The target is a phosphopantetheine binding protein from Streptomycetaceae.

Target sequence: MTAPMSSGPTLQEFTALCADILGVPELAPESNFFDEGGDSISAARLAVELDERWELQIDMFEIFTAANIHELHSGMSEALSVE

Starting antibody Fv, numbered sequentially along each chain: VH: EVQLVESGGGLVQPGGSLRLSCAASGFTISSAVVHWVRQAPGKGLEWVAYILPEKGETSYADSVKGRFTISADTSKNTAYLQMNSLRAEDTAVYYCARTIGGSSFVMDYWGQGTLVTVSS VL: DIQMTQSPSSLSASVGDRVTITCRASQSIAYSLAWYQQKPGKAPKLLIYSASKLGSGVPSRFSGSRSGTDFTLTISSLQPEDFATYYCQQYLIAPFTFGQGTKVEIK

Co-folded model of the target and the binder:
């Protein structure tokens, strides 16, 4: 079952993007982006990819402060589903 | 009230050293990003460095790498800029600035600056 | 390094005029663009962050917008206190480069 045709990624798509940016084969959504090897460069790349692929506005500080990938995704999904 | 007060500026000869201080009040620098930004007389703004004390992360402009060191003493709520091997082109007003919370690396509060003059 | 090219370098305007200032990034910076106002002898003041969000206490006559890597600061009706120099800055990735500034003068 594919995600709804919204303008944002599913949790699975988002987690895979994070894994790709970090250069790891897979991640758990409960993982912290920086604990798994993220830094300011990879965080900037994530922000640019989200903008380019989904036109999502995400602040670097949100990436730095999220407890895990699931929490970061939930914040973006709430903004997208405002109706 | 949030305040940032820079100090330590002055006249120094080329090759000399100065240490600038940025004393913070109204917030805790351990949870903030602190920047140094400089402005040469009659010129634009140039970002110099930041420190994120919570993560021990620092970054520098190429023009100052190897010569300047940013640091923080969270017990004194103060950030520092150690400037070594000073050159005439380092002459500027030096501002410290901060951000916290969801504003990312944007500089929402600035001090009033301290003048550094590097001249023979 | 990401270069920020700001234009014009100066402009003259009258109170009540609509003023636009542009800033172009040399590569994608997503929405990580701020605008600052600086008056002579004073520290810069944040006007806009995230390309379009107003800073605290900033009058609504200021607005920011983005089209790709082109960013615009607009003052809808210039006031006497708005004569100043304006800078854009990218803050996506260090070094957090500024544009060269735009001086807005009376006339």
């Amino acid at each position: 079952m594919t995600a709804p045709m919204s303008s944002g990624p599913t949790l699975q798509e988002f987690t895979a993007l994070c894994a790709d940016i970090l250069g790891v084969p897979e991640l758990a959504p409960e993982s912290n982006f920086f604990d798994e090897g993220g830094d300011s460069i990879s965080a900037a790349r994530l922000a640019v990819e989200l903008d380019e692929r989904w036109e999502l506005q995400i602040d670097m500080f949100e990436i730095f402060t999220a407890a895990n990938i699931h929490e970061l995704h939930s914040g973006m999904s709430e903004a997208l589903s405002v109706e | 009230e949030v305040q940032l007060v820079e100090s330590g500026g002055g006249l120094v000869q080329p090759g000399g050293s100065l240490r600038l201080s940025c004393a913070a009040s109204g917030f805790t620098i351990s949870s903030a990003v602190v920047h140094w930004v400089r402005q040469a007389p009659g010129k634009g703004l140039e970002w110099v460095a930041y420190i994120l004390p919570e993560k021990g992360e620092t970054s520098y402009a190429d023009s100052v790498k190897g010569r300047f060191t940013i640091s923080a003493d969270t017990s004194k709520n103060t950030a520092y800029l150690q400037m070594n091997s000073l050159r005439a082109e380092d002459t500027a007003v030096y501002y410290c600035a901060r951000t916290i919370g969801g504003s990312s690396f944007v500089m929402d509060y600035w001090g009033q600056g301290t003048l550094v003059t590097v001249s023979s | 390094d990401i270069q920020m090219t700001q234009s014009p370098s100066s402009l003259s305007a009258s109170v009540g005029d609509r003023v636009t200032i542009t800033c172009r990034a040399s590569q994608s910076i997503a929405y990580s663009l701020a605008w600052y106002q600086q008056k002579p002898g004073k520290a810069p003041k944040l006007l806009i962050y995230s390309a379009s969000k107003l800073g605290s206490g900033v009058p609504s006559r200021f607005s920011g917008s983005r089209s790709g890597t082109d960013f615009t600061l607009t003052i809808s009706s210039l006031q006497p206190e708005d004569f100043a120099t304006y800078y854009c800055q990218q803050y996506l990735i260090a070094p957090f480069t500024f544009g060269q500034g735009t001086k807005v003068e009376i006339k």

All structures and binding outcomes here are computed predictions, with no affinity measurements behind them.

## Step 1: CDR-H2

Q: The template, the best design so far, is initially the starting antibody. Its heavy-chain L52 has no steady target contact. What does L52F do?

A: It is predicted to be neutral and is not kept. The ring reaches target F61, F64 and T65, but added contact brings no clear computed gain.

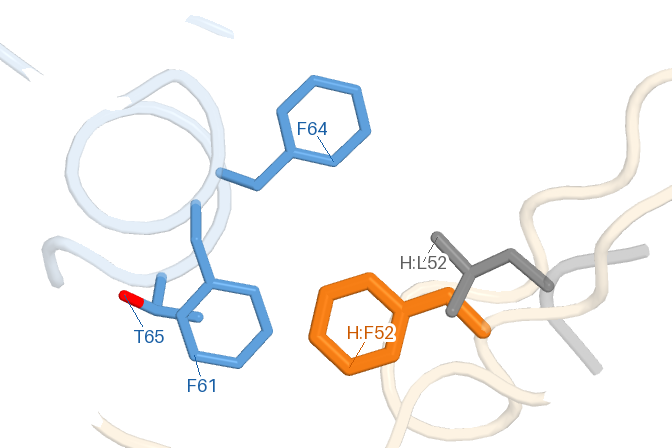
Heavy-chain L52F near target F61, F64 and T65, with the old side chain gray, the new one orange and target residues blue. Here and below, any dashes link polar atoms that lie close in one sampled model; the description keeps to bonds found in a majority of the models.

## Step 2: Both CDR3 loops

Q: Heavy-chain S104 hydrogen-bonds to target D59, and light-chain I93 rests against target I41 and A44. How do S104Y and I93V fare together?

A: Computed binding goes down, and no reliable pose emerges. Tyrosine may crowd D59, or valine may be too short.

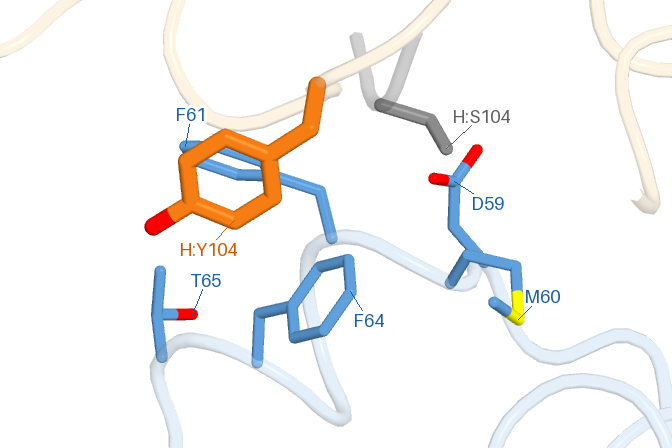
Heavy-chain S104Y overlaid on the earlier pose, near target D59, M60 and F61.

## Step 3: CDR-H3 and CDR-L1

Q: Heavy-chain G101 makes no steady contact, heavy-chain S104 bonds to target D59, and light-chain Y31 lies against target Q57. What follows from G101D, S104G and Y31F?

A: The set is predicted to be neutral, so the template stands. On the target, the aspartate meets F61, the glycine keeps a backbone bond to D59, and the phenylalanine touches D51 and Q57. Neither lost hydroxyl seems essential here, though gains could mask losses.

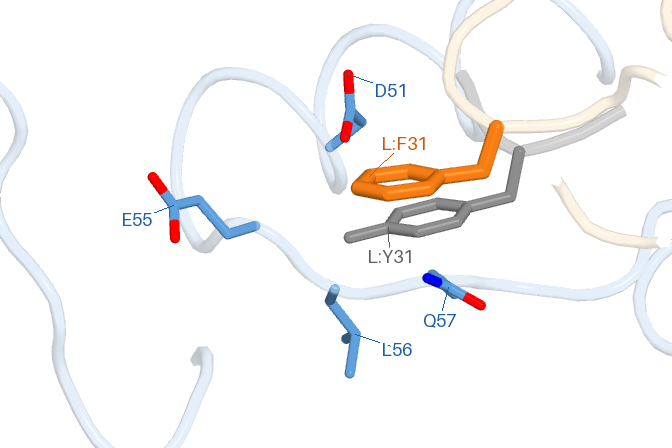
Light-chain Y31F beside target D51 and Q57.

## Step 4: Lysine and serine

Q: Heavy-chain S103 only grazes target D59, while light-chain Y31 leans on target Q57. What about S103K with Y31S?

A: The pair is expected to enhance affinity and becomes the template. Light-chain S31 touches target Q57 and hydrogen-bonds to it, including through backbone, suggesting that a small polar residue fits here. Lysine hardly touches D59, though its charge may suit this acidic target. Their contributions cannot be separated.

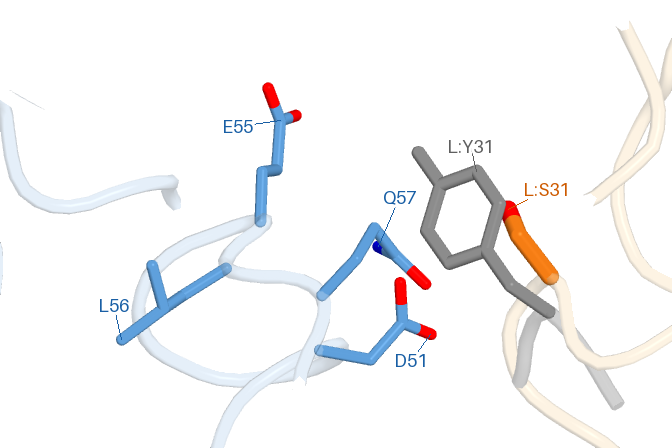
Light-chain Y31S beside target D51 and Q57.

## Step 5: Arginine and isoleucine

Q: Heavy-chain L52 now contacts target F61, and light-chain S31 bonds to target Q57. How do L52R and S31I compare?

A: This variant is predicted to bind much more weakly. Isoleucine touches Q57 without hydrogen bonds, and arginine merely brushes target F64. Heavy-chain F105 gains target S40, but heavy-chain V33, K55 and E57 lose target F61, T65 and F64, respectively. A charge may sit poorly on that aromatic patch.

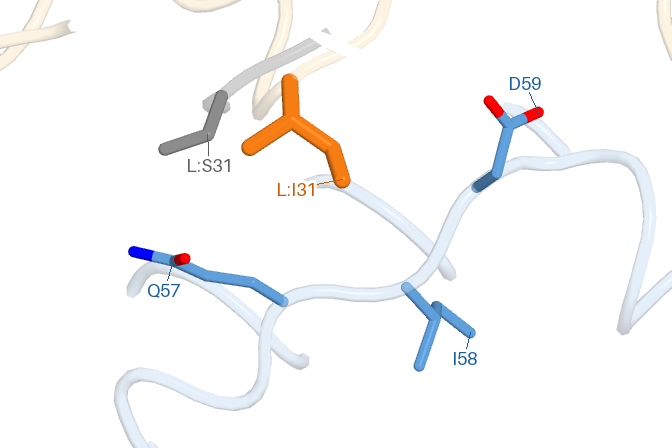
Light-chain S31I near target Q57, I58 and D59.

## Step 6: Phenylalanine and proline

Q: Heavy-chain Y50 skims target F64, and heavy-chain S104 bonds to target D59. What do Y50F and S104P do?

A: They are strongly disfavored by the calculation, which finds no dependable pose. Proline lacks a hydrogen-bond donor and constrains the loop, a plausible cause, although Y50F may contribute.

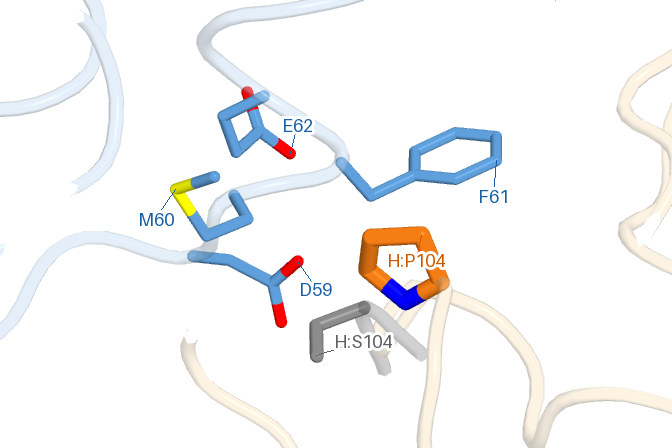
Heavy-chain S104P overlaid on the earlier pose, near target D59 and F61.

## Step 7: Larger side chains

Q: Heavy-chain S104 bonds to target D59, heavy-chain F105 covers target M60, F61 and F64, and light-chain L92 touches target A44 and M60. What happens with S104T, F105Y and L92F?

A: Together they are predicted to be deleterious. The new residues keep those contacts, and light-chain F92 adds target A47 and V48. However, heavy-chain E57 loses target F64 and light-chain I93 loses target I41, so extra bulk may displace neighbors.

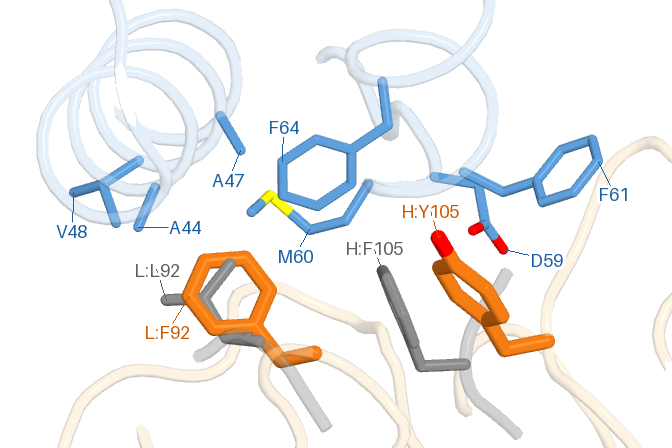
Heavy-chain F105Y and light-chain L92F with target A44, V48, M60, F61 and F64.

## Step 8: Smaller side chains

Q: Heavy-chain L52 touches target F61, and light-chain I93 meets target S40, I41 and A44. How do L52V and I93S fare?

A: Computed binding drops sharply, with no trustworthy pose. Both mutations remove nonpolar surface that probably helps seat the antibody.

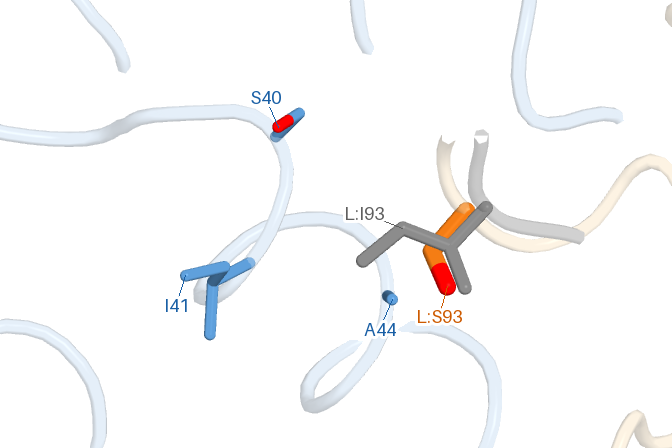
Light-chain I93S near target S40, I41 and A44.

## Step 9: Threonine and leucine

Q: Heavy-chain F105 sits against target M60, F61 and F64, while light-chain S31 bonds to target Q57. What comes of F105T and S31L?

A: They are expected to reduce affinity. Threonine scarcely reaches target D59, and leucine touches Q57 without hydrogen bonds. Heavy-chain S104 loses D59 and light-chain L92 loses M60. Heavy-chain Y50 picks up M60 and F61, and light-chain S32 bonds to Q57, apparently only partial compensation.

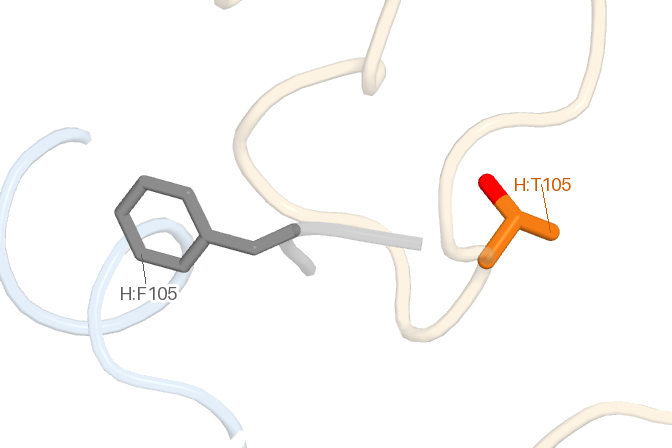
Heavy-chain F105T, with the old binder overlaid on the new pose and no target residue close enough to draw.

## Step 10: Charged side chains

Q: Take heavy-chain F105, on target M60, F61 and F64, and light-chain S31, on target Q57, again. What about F105K and S31D?

A: The calculation strongly disfavors them and yields no reliable pose. Lysine probably suits the hydrophobic patch poorly, and nearby target carboxylates may repel aspartate.

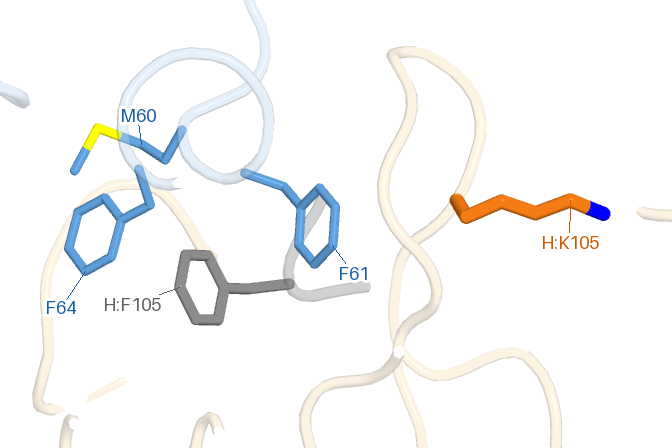
Heavy-chain F105K overlaid on the earlier pose, near target M60, F61 and F64.

## Step 11: CDR-H1 and CDR-L3

Q: Heavy-chain S31 grazes target F61, and light-chain L92 contacts target A44 and M60. What do heavy-chain S31M and light-chain L92I do?

A: Much weaker binding is predicted. Methionine still only grazes F61, while isoleucine loses M60 and just brushes target A44 and V48. Target D59 trades its bond with heavy-chain S104 for a backbone bond with heavy-chain G102. Isoleucine's earlier branching may spoil the fit, though it is not tested alone.

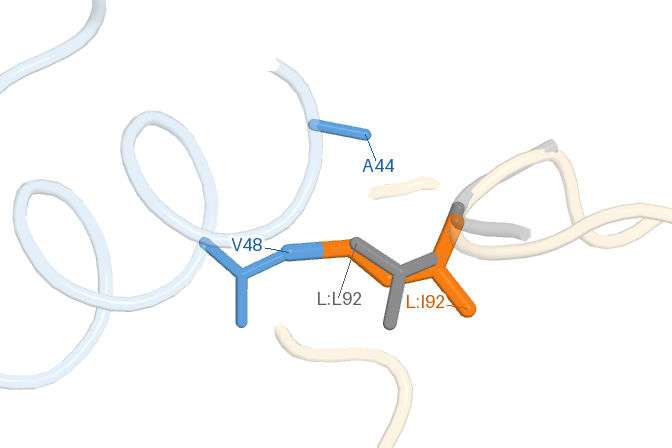
Light-chain L92I near target A44 and V48, with the old binder overlaid on the new pose.

## Step 12: An isomer in CDR-L3

Q: Light-chain I93 lies against target S40, I41 and A44. What does I93L do alone?

A: It is predicted to be beneficial and joins the template. Leucine touches S40 and A44, so added contacts do not explain the gain. Its shape may simply fit this helix better.

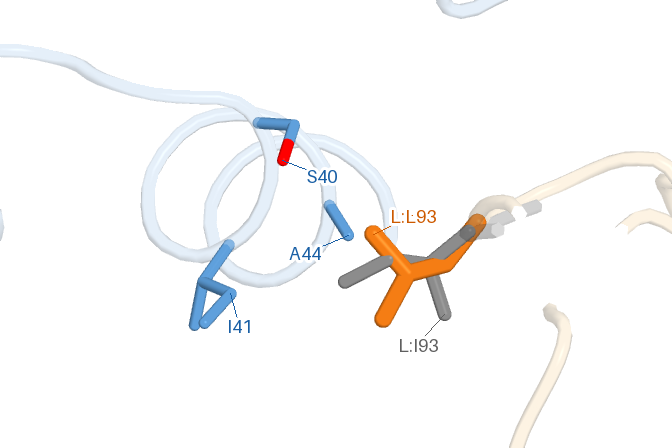
Light-chain I93L beside target S40, I41 and A44.

## Step 13: Tyrosine in CDR-H3

Q: Heavy-chain K103 lightly touches target D59, F61 and E62. How does K103Y fare?

A: Computed binding goes down. Tyrosine only skims D59, heavy-chain F105 loses F61, and light-chain K53 loses a salt bridge to target E83. Lysine's positive charge may help near D59 and E62 even without close contact.

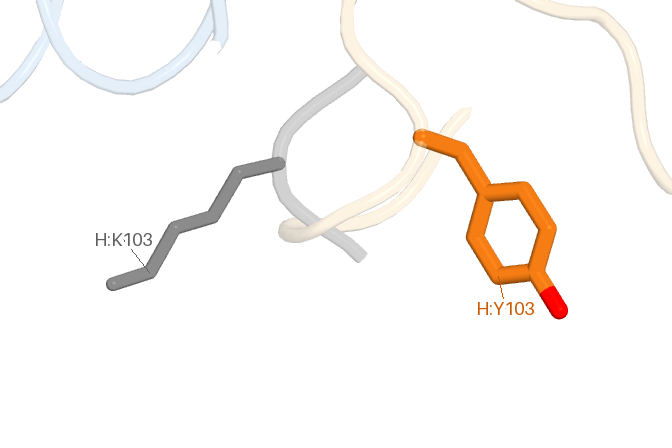
Heavy-chain K103Y, with the old binder overlaid on the new pose and no target residue close enough to draw.

## Step 14: Aromatic side chains

Q: Heavy-chain L52 touches target F61, and light-chain L93 meets target S40 and A44. Heavy-chain F105 covers target M60, F61 and F64, with a backbone bond to D59. What follows from L52Y, L93Y and F105W?

A: The combination is expected to reduce affinity greatly. Tryptophan keeps the old contacts, heavy-chain Y52 adds F64, and light-chain Y93 meets target I41, A44 and M60. Light-chain L92 loses M60, and light-chain K53 loses target E83. Crowding is plausible, but no single mutation can be blamed.

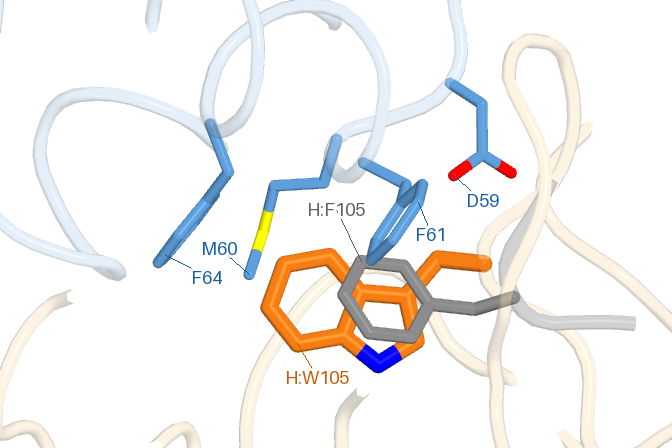
Heavy-chain F105W with target D59, M60, F61 and F64.

## Step 15: Histidine in CDR-L3

Q: Light-chain Y91 hardly touches target D59. What does Y91H do?

A: It is predicted to be neutral and is not kept. Histidine brushes target M60, light-chain K53 gains a hydrogen bond to target Q57, and light-chain S28 loses target V48. These shifts may cancel.

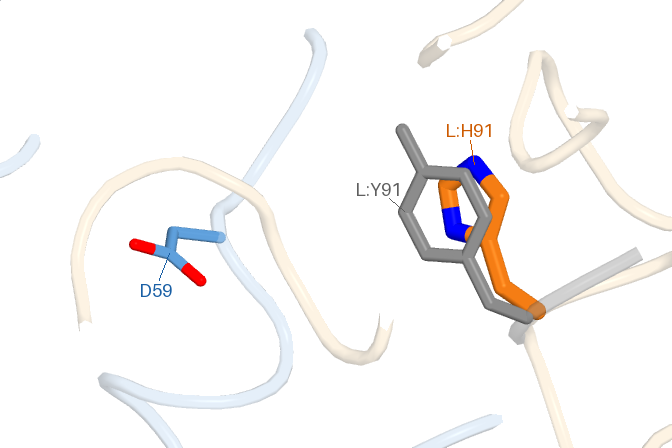
Light-chain Y91H near target D59.

## Step 16: CDR-H2 and CDR-H3

Q: Heavy-chain L52 contacts target F61, heavy-chain K55 contacts target T65, and heavy-chain T99 has no steady partner. What about L52F, K55Q and T99N?

A: This variant is predicted to bind more tightly and becomes the template. On the target, phenylalanine covers F61 and T65, glutamine grazes F64 and T65, and asparagine grazes F61. Ring packing may help, but L52F alone was neutral in step 1, so any benefit probably depends on the surrounding mutations.

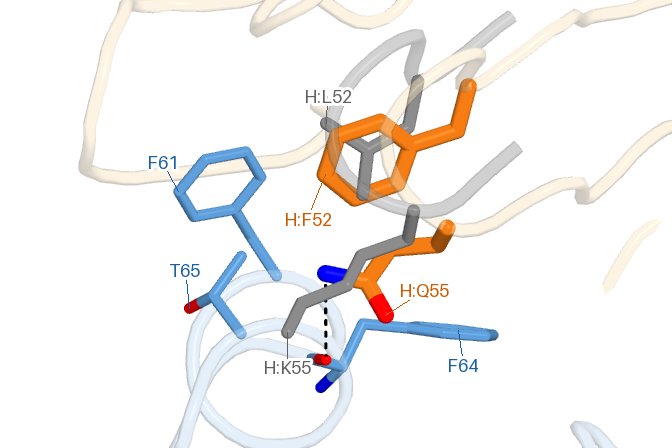
Heavy-chain L52F and K55Q near target F61, F64 and T65.

## Step 17: Leucine and threonine

Q: Heavy-chain P53 makes no steady contact, and heavy-chain S104 bonds to target D59. How do P53L and S104T fare?

A: Computed binding is essentially unchanged, and the template stands. Leucine finds no steady partner either. Threonine keeps the D59 bond, presumably through its hydroxyl, although heavy-chain F105 loses its backbone bond there.

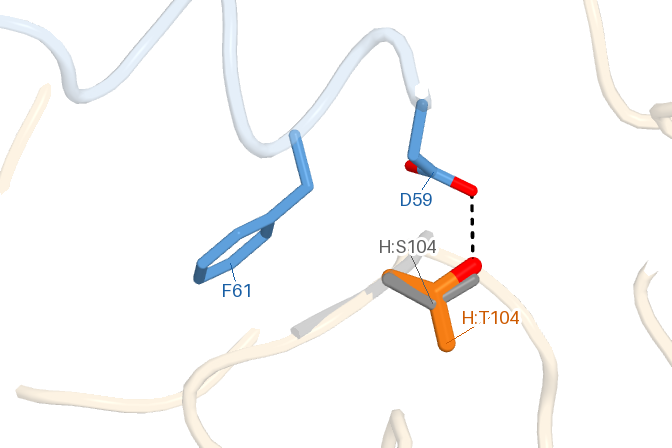
Heavy-chain S104T beside target D59 and F61.

## What the target wants

The best design is the step 16 template, predicted to bind far more tightly than the start. It carries heavy-chain L52F, K55Q, T99N and S103K, with light-chain Y31S and I93L.

Final sequence: VH: EVQLVESGGGLVQPGGSLRLSCAASGFTISSAVVHWVRQAPGKGLEWVAYIFPEQGETSYADSVKGRFTISADTSKNTAYLQMNSLRAEDTAVYYCARNIGGKSFVMDYWGQGTLVTVSS VL: DIQMTQSPSSLSASVGDRVTITCRASQSIASSLAWYQQKPGKAPKLLIYSASKLGSGVPSRFSGSRSGTDFTLTISSLQPEDFATYYCQQYLLAPFTFGQGTKVEIK

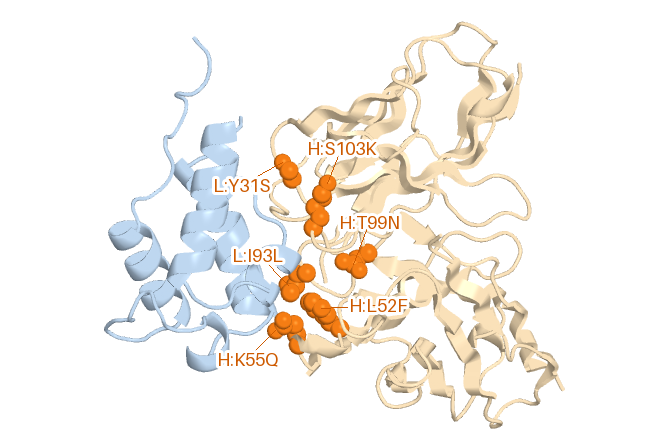
The final complex, with the target pale blue, the binder pale orange and mutated side chains as orange spheres.

The predictions favor hydrophobic cover for target M60, F61 and F64, centered on heavy-chain F105. Heavy-chain V33 and F52 add packing on F61, and heavy-chain E57 on F64. The target helix bearing S40, I41 and A44 is best served by leucines at light-chain 92 and 93.

Around this core, the calculation favors small polar residues: serine or threonine at heavy-chain 104 for target D59, and serine at light-chain 31 for target Q57. Lysine is preferred to tyrosine at heavy-chain 103. Light-chain framework R66, never varied, forms a salt bridge with target D51.

The predictions argue against shrinking or charging the hydrophobic residues, enlarging several at once, or placing proline or tyrosine at heavy-chain 104. These warnings come from combined mutations, so they apply less surely to any one position.